# Case study: an antibody against a bacterial orphan protein

The target is an orphan protein from Bacteria.

Target sequence: MKLSVSNHTSDLYAKYVNVLACGDKPISVGKLHEFTDDLAKSQLLLQDFNWDDWYLNSHLVDRPEYIADASLHECQLLLTAMTRLERFSPGVMDNMRRQGVLIAILERYNNFSMQLAC

Starting antibody, heavy chain then light chain, each numbered sequentially: VH: EVQLVESGGGLVQPGGSLRLSCATSGYTSGWDTMHWVRQAPGKGLEWVASIFPRYGTTNYNQRFKGRFTISLDKSKRTAYLQMNSLRAEDTAVYYCASDRFGVLEYWGQGTLVTVSS VL: DIQMTQSPSSLSASVGDRVTITCRASQSISEYGDNFLHWYQQKPGKAPKVLISYASTLQSGVPSRFSGSGSGTDFTLTISSLQPEDFATYYCQHSYSAPNTFGQGTKVEIK

Folding the sequences together gives this model.
Amino acid sequence: MKLSVSNHTSDLYAKYVNVLACGDKPISVGKLHEFTDDLAKSQLLLQDFNWDDWYLNSHLVDRPEYIADASLHECQLLLTAMTRLERFSPGVMDNMRRQGVLIAILERYNNFSMQLAC
Amino acid sequence: EVQLVESGGGLVQPGGSLRLSCATSGYTSGWDTMHWVRQAPGKGLEWVASIFPRYGTTNYNQRFKGRFTISLDKSKRTAYLQMNSLRAEDTAVYYCASDRFGVLEYWGQGTLVTVSS
Amino acid sequence: DIQMTQSPSSLSASVGDRVTITCRASQSISEYGDNFLHWYQQKPGKAPKVLISYASTLQSGVPSRFSGSGSGTDFTLTISSLQPEDFATYYCQHSYSAPNTFGQGTKVEIK
């Protein structure tokens, strides 16, 4: 899978760092929809989601400390699975926000972008 | 293989209460949501409630207006449906089911609840 | 809440016939290439069994004469050549949001 890097992609961290920062207030439904839409535009949501891949990597959902070394595919798995679950079980994405996992993914994605720009 | 076994059905008078159980055995991914679905005699399927064990998130069909409560005992791998203020129209076979991202892949055999005088 | 309307409510058909059942959602149940629509078969006295997930994905062990299509609000289940074991009631269900409502069902009977 080729990593896609764009100016819009590089802006995700800057756009969402304050919205996704820790804090007591859940991310609003409107902001979550906007975020998910931007994830899709940045090709961070998988088109052919694999259940077995998800199950093997689902332990990462509560582990922001492991995201620094995650592959792009692992980050995409987390985002795609949680986006799908959010529709049925609201609050799973905000749980990832509270855990610091969403910020960690955006930082990790910027690292992929920086490595490939050379 | 996942297996689901419902129990606790039976005859109850209107206004009464009943608690259904759904015992789960076999492998679990830890990401499956547990559902209750009912079917009145000769009628279609009606979604009742769900519980997502990992986060304890519950969802209800508002038609039942707080009369039904879903809960989970993780240590027993058993989901419950507490049904209060029962009415004749609650007479149905009650199924539990386990999903995989919304797809009700595994079903129990169902347990009959009859509400009548 | 999203309402699911199946058509027809019942039909009579002969072995070998092509059968088409439709399901309409009261609002779109598709997002980012995913169609959150599933088809189930139920025989008398038995629990339902999933046939098709995500509008078009055939479940393991389900015969290839079953197929699903559609997106947005309109979905179709097709049985290309009806067999004796296919006389059953068929339900669509969405998993787009809670509550995960079912269609009213389509009973397929022998002519």
């Amino acid at each position: 899978m080729k990593l896609s890097v764009s100016n819009h992609t590089s802006d995700l961290y800057a756009k969402y760092v304050n919205v996704l920062a820790c804090g007591d207030k859940p991310i609003s439904v409107g902001k979550l929809h906007e975020f998910t839409d931007d994830l899709a535009k940045s090709q961070l949501l998988l088109q052919d989601f694999n259940w077995d891949d998800w199950y093997l990597n689902s332990h990462l959902v509560d582990r922001p400390e492991y995201i620094a070394d995650a592959s792009l595919h692992e980050c995409q798995l987390l985002l795609t699975a949680m986006t799908r679950l959010e529709r049925f079980s609201p609050g799973v994405m905000d749980n990832m926000r509270r855990q610091g996992v969403l910020i960690a993914i955006l930082e990790r994605y910027n690292n992929f972008s920086m490595q490939l720009a050379c | 293989e996942v297996q689901l076994v419902e129990s606790g059905g039976g005859l109850v008078q209107p206004g009464g209460s009943l608690r259904l159980s759904c015992a789960t055995s076999g492998y679990t991914s830890g990401w499956d949501t547990m559902h209750w679905v009912r079917q009145a005699p000769g009628k279609g399927l009606e979604w009742v409630a769900s519980i997502f064990p990992r986060y304890g998130t519950t969802n209800y069909n508002q038609r039942f207006k707080g009369r039904f409560t879903i809960s989970l005992d993780k240590s027993k791998r058993t989901a419950y449906l507490q049904m209060n203020s029962l009415r004749a129209e609650d007479t149905a076979v009650y199924y539990c089911a386990s999903d995989r991202f919304g797809v009700l892949e595994y079903w129990g055999q169902g347990t009959l609840v009859t509400v009548s005088s | 809440d999203i309402q699911m309307t199946q058509s027809p409510s019942s039909l009579s058909a002969s072995v070998g016939d092509r059968v088409t059942i439709t399901c309409r959602a009261s609002q779109s149940i598709s997002e980012y290439g995913d169609n959150f629509l599933h088809w189930y078969q139920q025989k008398p006295g038995k629990a339902p069994k999933v046939l098709i997930s995500y509008a078009s994905t055939l479940q393991s062990g389900v015969p290839s004469r079953f197929s699903g299509s559609g997106s947005g609000t309109d979905f179709t289940l097709t049985i290309s050549s009806l067999q004796p074991e296919d006389f059953a009631t068929y339900y669509c269900q969405h998993s787009y949001s809670a509550p995960n409502t079912f269609g009213q069902g389509t009973k397929v009977e022998i002519k």

The structures and the binding outcomes described here are all computed; none has been measured.

## Step 1: isoleucine in place of light Glu31, arginine in place of light Tyr32, tryptophan in place of light Tyr96

The starting antibody is the first template. In CDR-L1, Glu31 forms a salt bridge with target Arg87, and Tyr32 packs against target Thr36, Asp37, Ala40 and Leu45 while hydrogen-bonding to Asp37. In CDR-L3, Tyr96 packs on Arg87 and hydrogen-bonds to it through both backbone and side chain.

The triple change comes out behind in the prediction, so the template stays. Ile31 has no lasting contact, Arg32 gains a salt bridge with Asp37, and Trp96 keeps only its packing on Arg87. Losing the negative charge beside Arg87 may contribute, but the three changes cannot be separated.

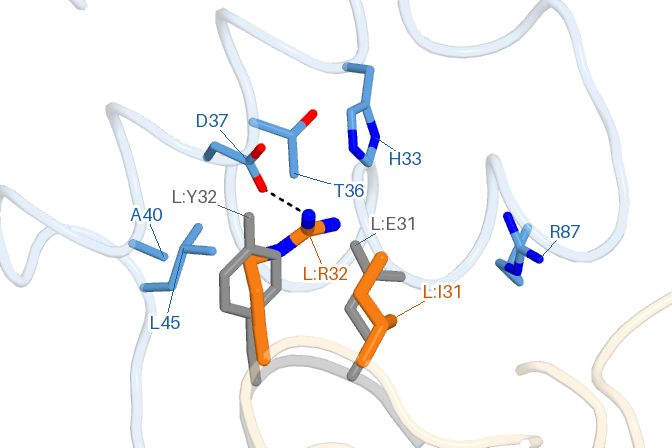
Light-chain isoleucine in place of Glu31 and arginine in place of Tyr32 (old side chains gray, new ones orange), near target Thr36, Asp37 and Arg87 (blue). In every panel, a dashed line is a polar contact in that particular model; the text follows the consensus of the predictions, so the two can differ.

## Step 2: tyrosine in place of light Gly33

Gly33, also in CDR-L1, has no side chain to offer and makes no lasting contact with the target.

With tyrosine here, the modelled interface improves, and Tyr33 joins the template. The new ring packs on target Leu45, Leu46 and Gln47. Since this is the only change, the gain belongs to it, probably because a large aromatic side chain covers surface that glycine leaves bare.

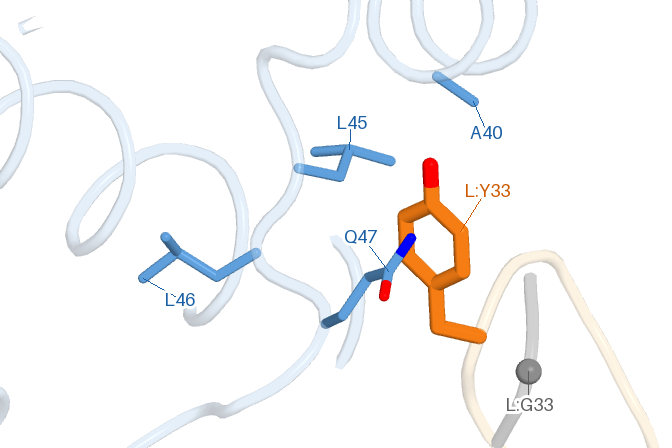
Light-chain tyrosine in place of Gly33, with target Leu45, Leu46 and Gln47.

## Step 3: threonine in place of light Tyr32

In the new template, Tyr32 hydrogen-bonds to target Thr36 and Asp37 and packs on both, as well as on Ala40, Leu45 and Thr83.

Threonine is predicted to be deleterious, and Tyr32 is kept. Thr32 touches only Ala40. The likely reason is size: in this pose, the short side chain cannot replace the tyrosine's broad contact.

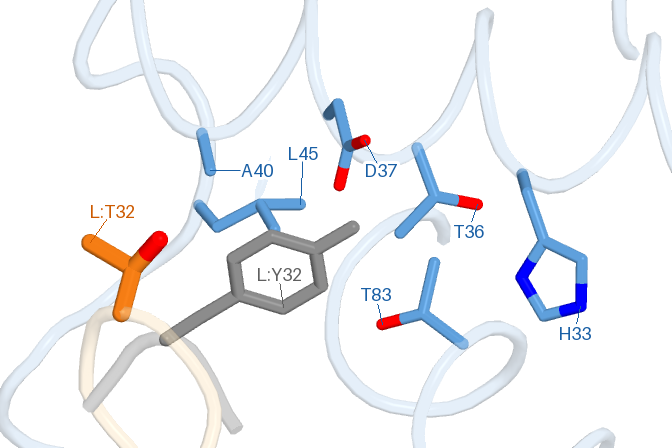
Light-chain threonine in place of Tyr32, with target Thr36, Asp37, Ala40, Leu45 and Thr83.

## Step 4: aspartate in place of heavy Ser29, histidine in place of heavy Arg100, tryptophan in place of light Tyr33, glutamate in place of light Gln59

Heavy Ser29 (CDR-H1) packs on target Tyr55. Heavy Arg100 (CDR-H3) packs on Trp51 and Tyr55 and hydrogen-bonds to the latter. Light Tyr33 lies on Leu45, Leu46 and Gln47, while light Gln59 (CDR-L2) has no lasting contact.

Computed binding goes down, and none of the four changes is kept. Yet Asp29 and His100 repeat the old contacts, Glu59 still makes none, and Trp33 merely exchanges Leu46 for Ala40. Elsewhere, heavy Trp31 no longer hydrogen-bonds to target Ser58. These contacts do not show which change is responsible.

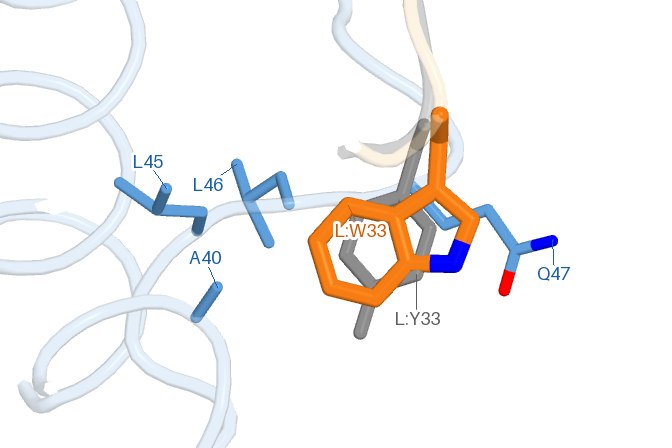
Light-chain tryptophan in place of Tyr33, with target Ala40, Leu45, Leu46 and Gln47.

## Step 5: tryptophan in place of heavy Phe101

Phe101, in CDR-H3, packs on target Phe49, Trp54, Ala81 and Arg84.

By the model, the tryptophan version is less likely to bind, so phenylalanine remains. Trp101 still finds plenty to touch: Trp51, Trp54, Ala81, Met82 and Leu85. Light Tyr32, however, drops its hydrogen bond to Thr36 and its contact with Thr83. Perhaps the larger ring fits only by disturbing its surroundings.

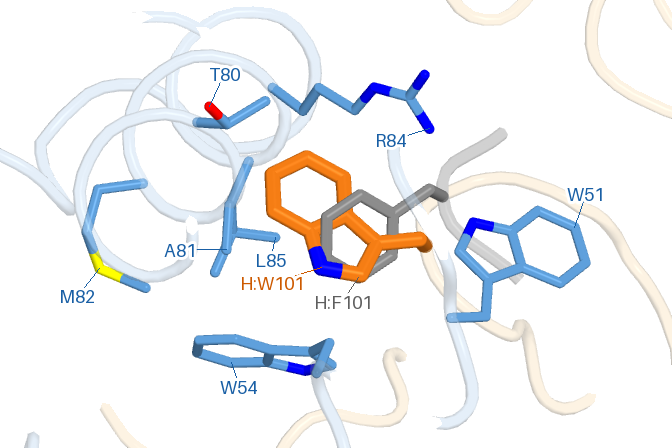
Heavy-chain tryptophan in place of Phe101, with target Trp51, Trp54, Ala81, Arg84 and Leu85.

## Step 6: threonine in place of heavy Arg54

Arg54 sits in CDR-H2, where it makes only light contact with target Val61 and Asp62 in the current template.

The modelled interface deteriorates sharply, and Arg54 stays. Thr54 reaches nothing on the target. The simplest inference is that a positive charge matters near the negative Asp62, even when the modelled contact looks weak. Hydrogen bonds from heavy Trp31 to Ser58 and from light Tyr32 to Thr36 also disappear.

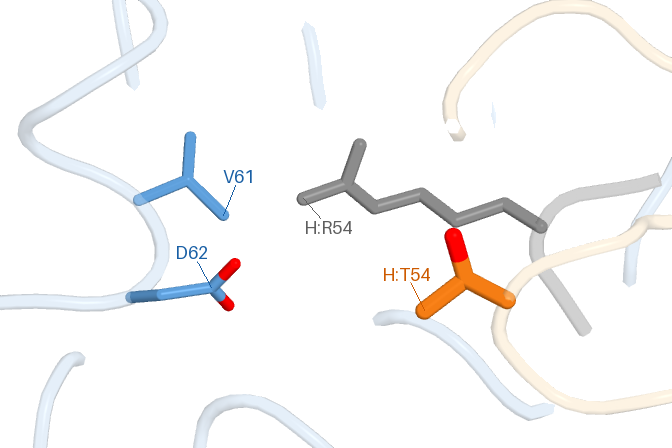
Heavy-chain threonine in place of Arg54, with target Val61 and Asp62.

## Step 7: lysine in place of heavy Phe101, leucine in place of heavy Gly102, glycine in place of light Tyr32

Phe101 packs as it did before step 5. Its CDR-H3 neighbor Gly102 just grazes target Phe88. Light Tyr32 still has the many contacts described in step 3.

This combination comes out ahead in the prediction, and all three changes enter the template. The antibody settles into a shifted pose. Lys101 forms a salt bridge with target Asp52, packs on Trp51 and Tyr55, and hydrogen-bonds to Tyr55 through its backbone. Leu102 packs on Trp51 and Phe88, whereas Gly32 only brushes Gln47. Lysine's charge suits Asp52 and leucine suits the aromatic pair, but the credit is shared among the three.

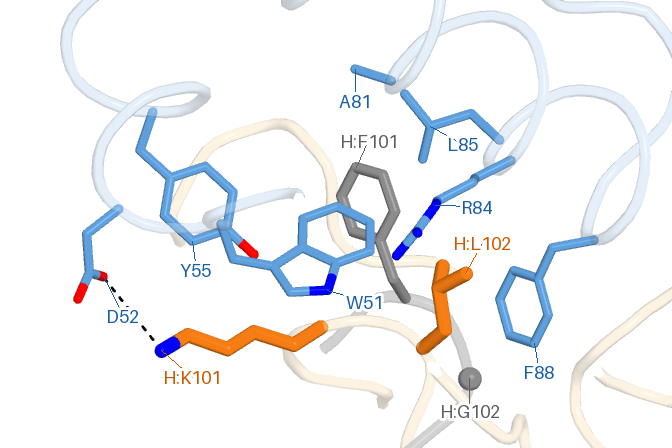
Heavy-chain lysine in place of Phe101 and leucine in place of Gly102, with target Trp51, Asp52, Tyr55 and Phe88.

## Step 8: leucine in place of heavy Phe52, lysine in place of heavy Arg100, leucine in place of light Asn100

Heavy Phe52 (CDR-H2) packs on target Val92. Since the pose shift, heavy Arg100 has no lasting contact. Light Asn100 (CDR-L3) packs on Phe88.

Together the changes are predicted to be neutral, and the template is left alone. Leu52 touches Ser89 and Val92 only lightly, Lys100 skims Tyr55, and Leu100 still packs on Phe88. Arginine and lysine share a positive charge, which may help explain the tolerance at heavy position 100.

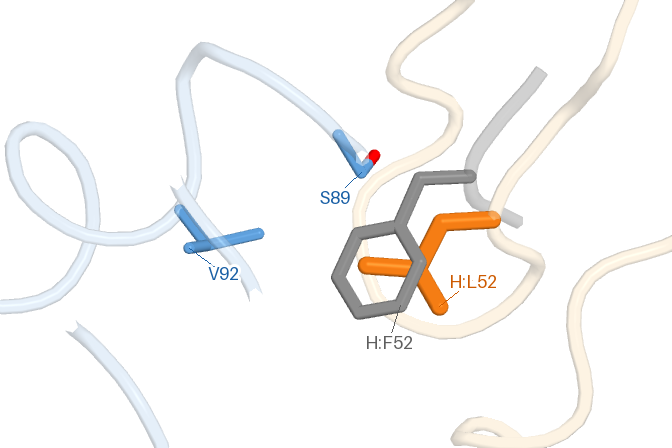
Heavy-chain leucine in place of Phe52, with target Ser89 and Val92.

## Step 9: proline in place of light Asp34, valine in place of light Ser95, leucine in place of light Ser97

Asp34, in CDR-L1, packs on target Arg84 and forms a salt bridge with it. In CDR-L3, Ser95 packs on Phe88 and Ser97 lightly touches Arg87.

Computed binding drops steeply, and all three original residues remain. The model gives no reliable arrangement for this variant, so its contacts cannot be read. Proline has no charge to pair with Arg84, a plausible part of the loss, though the serine changes may also matter.

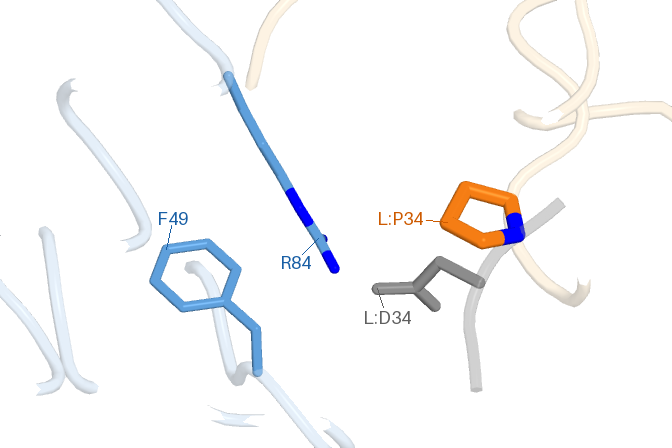
Light-chain proline in place of Asp34, with target Phe49 and Arg84.

## Step 10: phenylalanine in place of heavy Tyr55, asparagine in place of heavy Thr57, glycine in place of heavy Leu102

In CDR-H2, Tyr55 packs on target Val92 and Asn95, and Thr57 packs on Gly91. Leu102 covers Trp51 and Phe88.

The prediction barely moves, so the template does not change. Phe55 keeps its predecessor's contacts and adds Met96. The Asn57 side chain hydrogen-bonds to the backbone of Ser89 and Pro90. Gly102 hardly meets Trp51 or Phe88, and light Tyr33 loses its backbone pairing with Gln47. Gains and losses may cancel here.

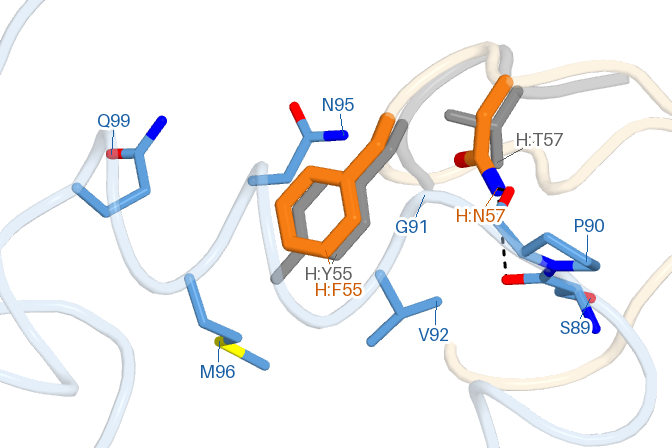
Heavy-chain phenylalanine in place of Tyr55 and asparagine in place of Thr57, with target Ser89, Pro90, Gly91, Val92 and Asn95.

## Step 11: leucine in place of heavy Gly56

Gly56 lies between those two CDR-H2 positions but makes no lasting contact with the target.

Leucine makes no difference worth noting in the prediction, and glycine is retained. Leu56 does not reach the target either, so its added bulk probably has nothing there to act on.

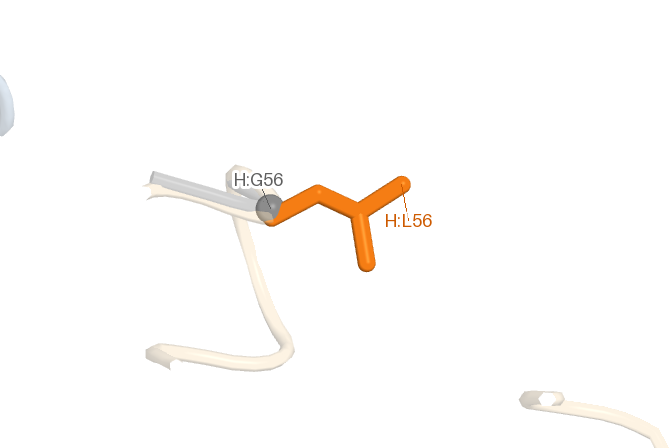
Heavy-chain leucine in place of Gly56, with no target residue close enough to be drawn.

## Step 12: alanine in place of heavy Leu102

Leu102 is tested alone this time, starting from its packing on target Trp51 and Phe88.

The alanine version is less likely to bind, by the model, and leucine stays. Ala102 still meets both aromatic residues, but it offers them less nonpolar surface, a likely cause. Nearby, heavy Lys101 loses its salt bridge with Asp52.

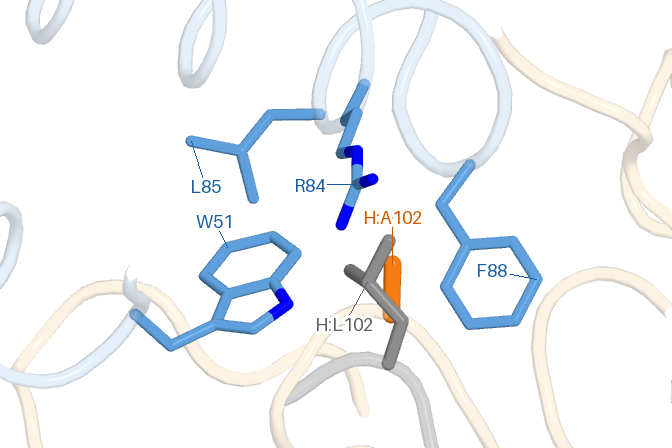
Heavy-chain alanine in place of Leu102, with target Trp51, Arg84, Leu85 and Phe88.

## Step 13: alanine in place of heavy Thr33, glycine in place of heavy Leu102, leucine in place of light Tyr33, tyrosine in place of light Phe36

Heavy Thr33 (CDR-H1) packs on target Phe88, and Leu102 on Trp51 and Phe88. Light Tyr33 pairs backbone to backbone with Gln47 and packs on Gln47 and Asp48. Light Phe36 (CDR-L1) packs on Arg84.

The set is predicted to be deleterious and is dropped. The pose shifts, and Ala33, Gly102 and Leu33 all lack lasting contacts. Tyr36 gains a hydrogen bond to Trp51 and packs on Phe88. Three shortened side chains probably leave too little contact, though no single one can be blamed.

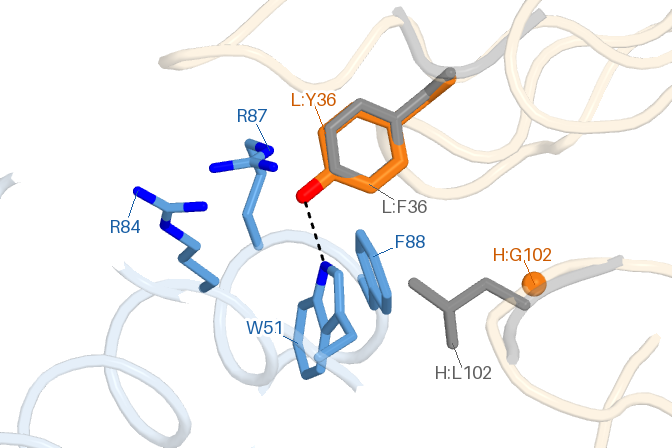
Light-chain tyrosine in place of Phe36 and heavy-chain glycine in place of Leu102, the old antibody laid onto the new pose, with target Trp51, Arg84, Arg87 and Phe88.

## Step 14: phenylalanine in place of heavy Tyr55

This change, part of step 10, now stands alone. Tyr55 packs on target Val92 and Asn95.

Computed binding stays level, and tyrosine remains in the template. Phe55 packs on the same two residues and on Met96. The aromatic ring seems to do most of the work, with the hydroxyl adding little in this pose.

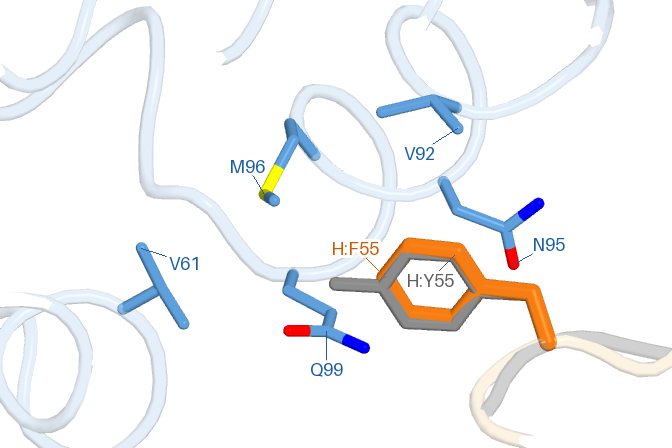
Heavy-chain phenylalanine in place of Tyr55, with target Val92, Asn95, Met96 and Gln99.

## Step 15: isoleucine in place of heavy Arg54, valine in place of heavy Asn59, valine in place of heavy Leu102

Arg54 now forms a clear salt bridge with target Asp62. Asn59, also in CDR-H2, packs on Pro90, and Leu102 remains on Trp51 and Phe88.

The variant falls far behind in the prediction, leaving the template intact. No trustworthy arrangement emerges, so the new contacts are unknown. Isoleucine cannot supply arginine's charge, which agrees with the result for threonine in step 6, but the other two changes may share the blame.

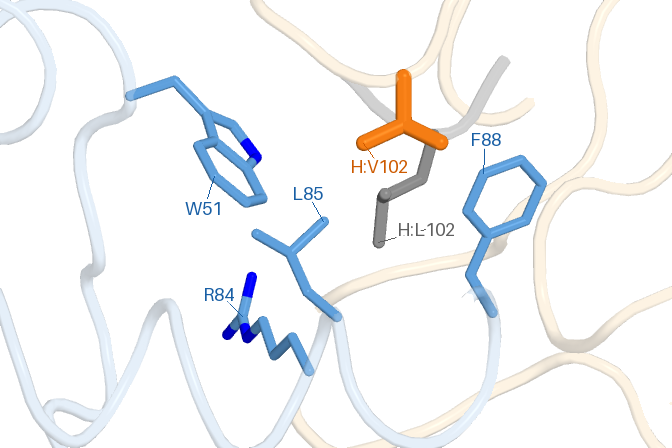
Heavy-chain valine in place of Leu102, with target Trp51, Arg84, Leu85 and Phe88.

## Step 16: serine in place of heavy Thr33, asparagine in place of heavy Thr57, lysine in place of heavy Arg100, leucine in place of light Asn100

Heavy Thr33 packs on target Phe88 and Thr57 on Gly91. Heavy Arg100 has no lasting contact, and light Asn100 packs on Phe88.

The combination is predicted to be beneficial, and all four changes are adopted. Ser33 hydrogen-bonds to target Ser89, while the Asn57 side chain hydrogen-bonds to the backbone of Ser89 and Pro90. Lys100 remains without contact, and Leu100 still packs on Phe88. Small polar side chains appear to suit the stretch around Ser89, but the gain belongs to the group.

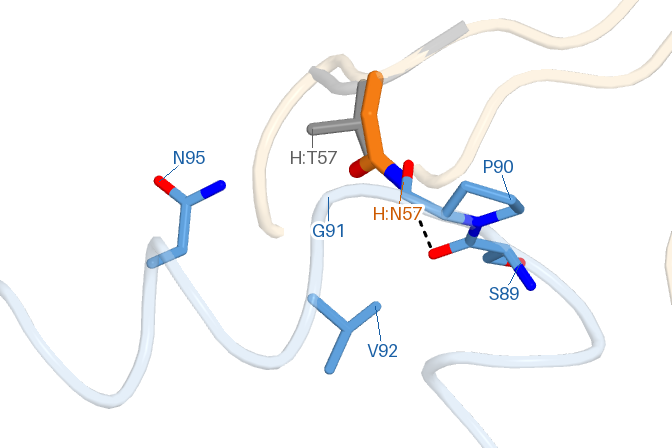
Heavy-chain asparagine in place of Thr57, with target Ser89, Pro90, Gly91, Val92 and Asn95.

## The best design

The step 16 antibody is the overall best, with computed binding far better than that of the starting design. It carries heavy Ser33, Asn57, Lys100, Lys101 and Leu102, and light Gly32, Tyr33 and Leu100.

Final antibody, heavy chain then light chain: VH: EVQLVESGGGLVQPGGSLRLSCATSGYTSGWDSMHWVRQAPGKGLEWVASIFPRYGNTNYNQRFKGRFTISLDKSKRTAYLQMNSLRAEDTAVYYCASDKKLVLEYWGQGTLVTVSS VL: DIQMTQSPSSLSASVGDRVTITCRASQSISEGYDNFLHWYQQKPGKAPKVLISYASTLQSGVPSRFSGSGSGTDFTLTISSLQPEDFATYYCQHSYSAPLTFGQGTKVEIK

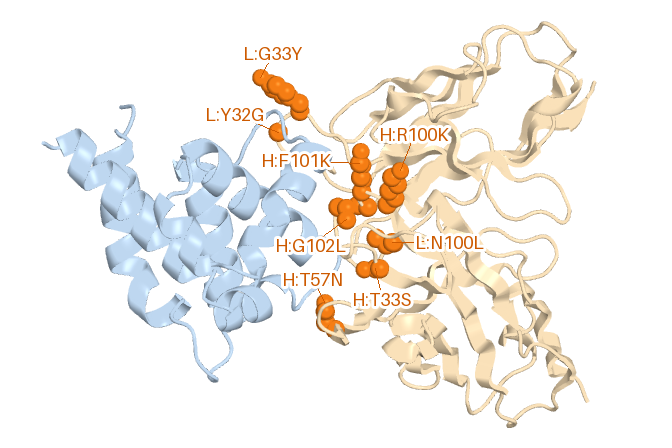
The whole final complex, target pale blue and antibody pale orange, with the side chains that differ from the start as orange spheres.

## What this target wants from a binder

The predictions favor charges that answer the target's own. Heavy position 54 calls for arginine facing Asp62: threonine alone costs a great deal, and isoleucine fails in company. Light Asp34 and Glu31 pair with Arg84 and Arg87, and the sets that remove them fare badly, though neither is tested alone. Heavy Lys101 answers Asp52 in the final pose.

They also favor well-sized nonpolar and aromatic side chains. At heavy position 102, leucine beats alanine against Trp51 and Phe88; glycine there is less clear, level in one set and worse in another. Heavy position 55 wants an aromatic ring, and either tyrosine or phenylalanine serves. Light position 33 gains from tyrosine over glycine, while tryptophan and leucine appear only in losing sets.

Around Ser89 and Pro90, small polar residues at heavy positions 33 and 57 look promising, but asparagine at 57 is neutral in one set and helpful in another.

What to avoid is removing charge near Asp62, trimming Leu102 to alanine, or expecting bulk to help where nothing is in reach, as at heavy position 56. Context matters too: light Tyr32 outperforms threonine in the early pose, yet glycine sits there in the best design, after the pose has shifted.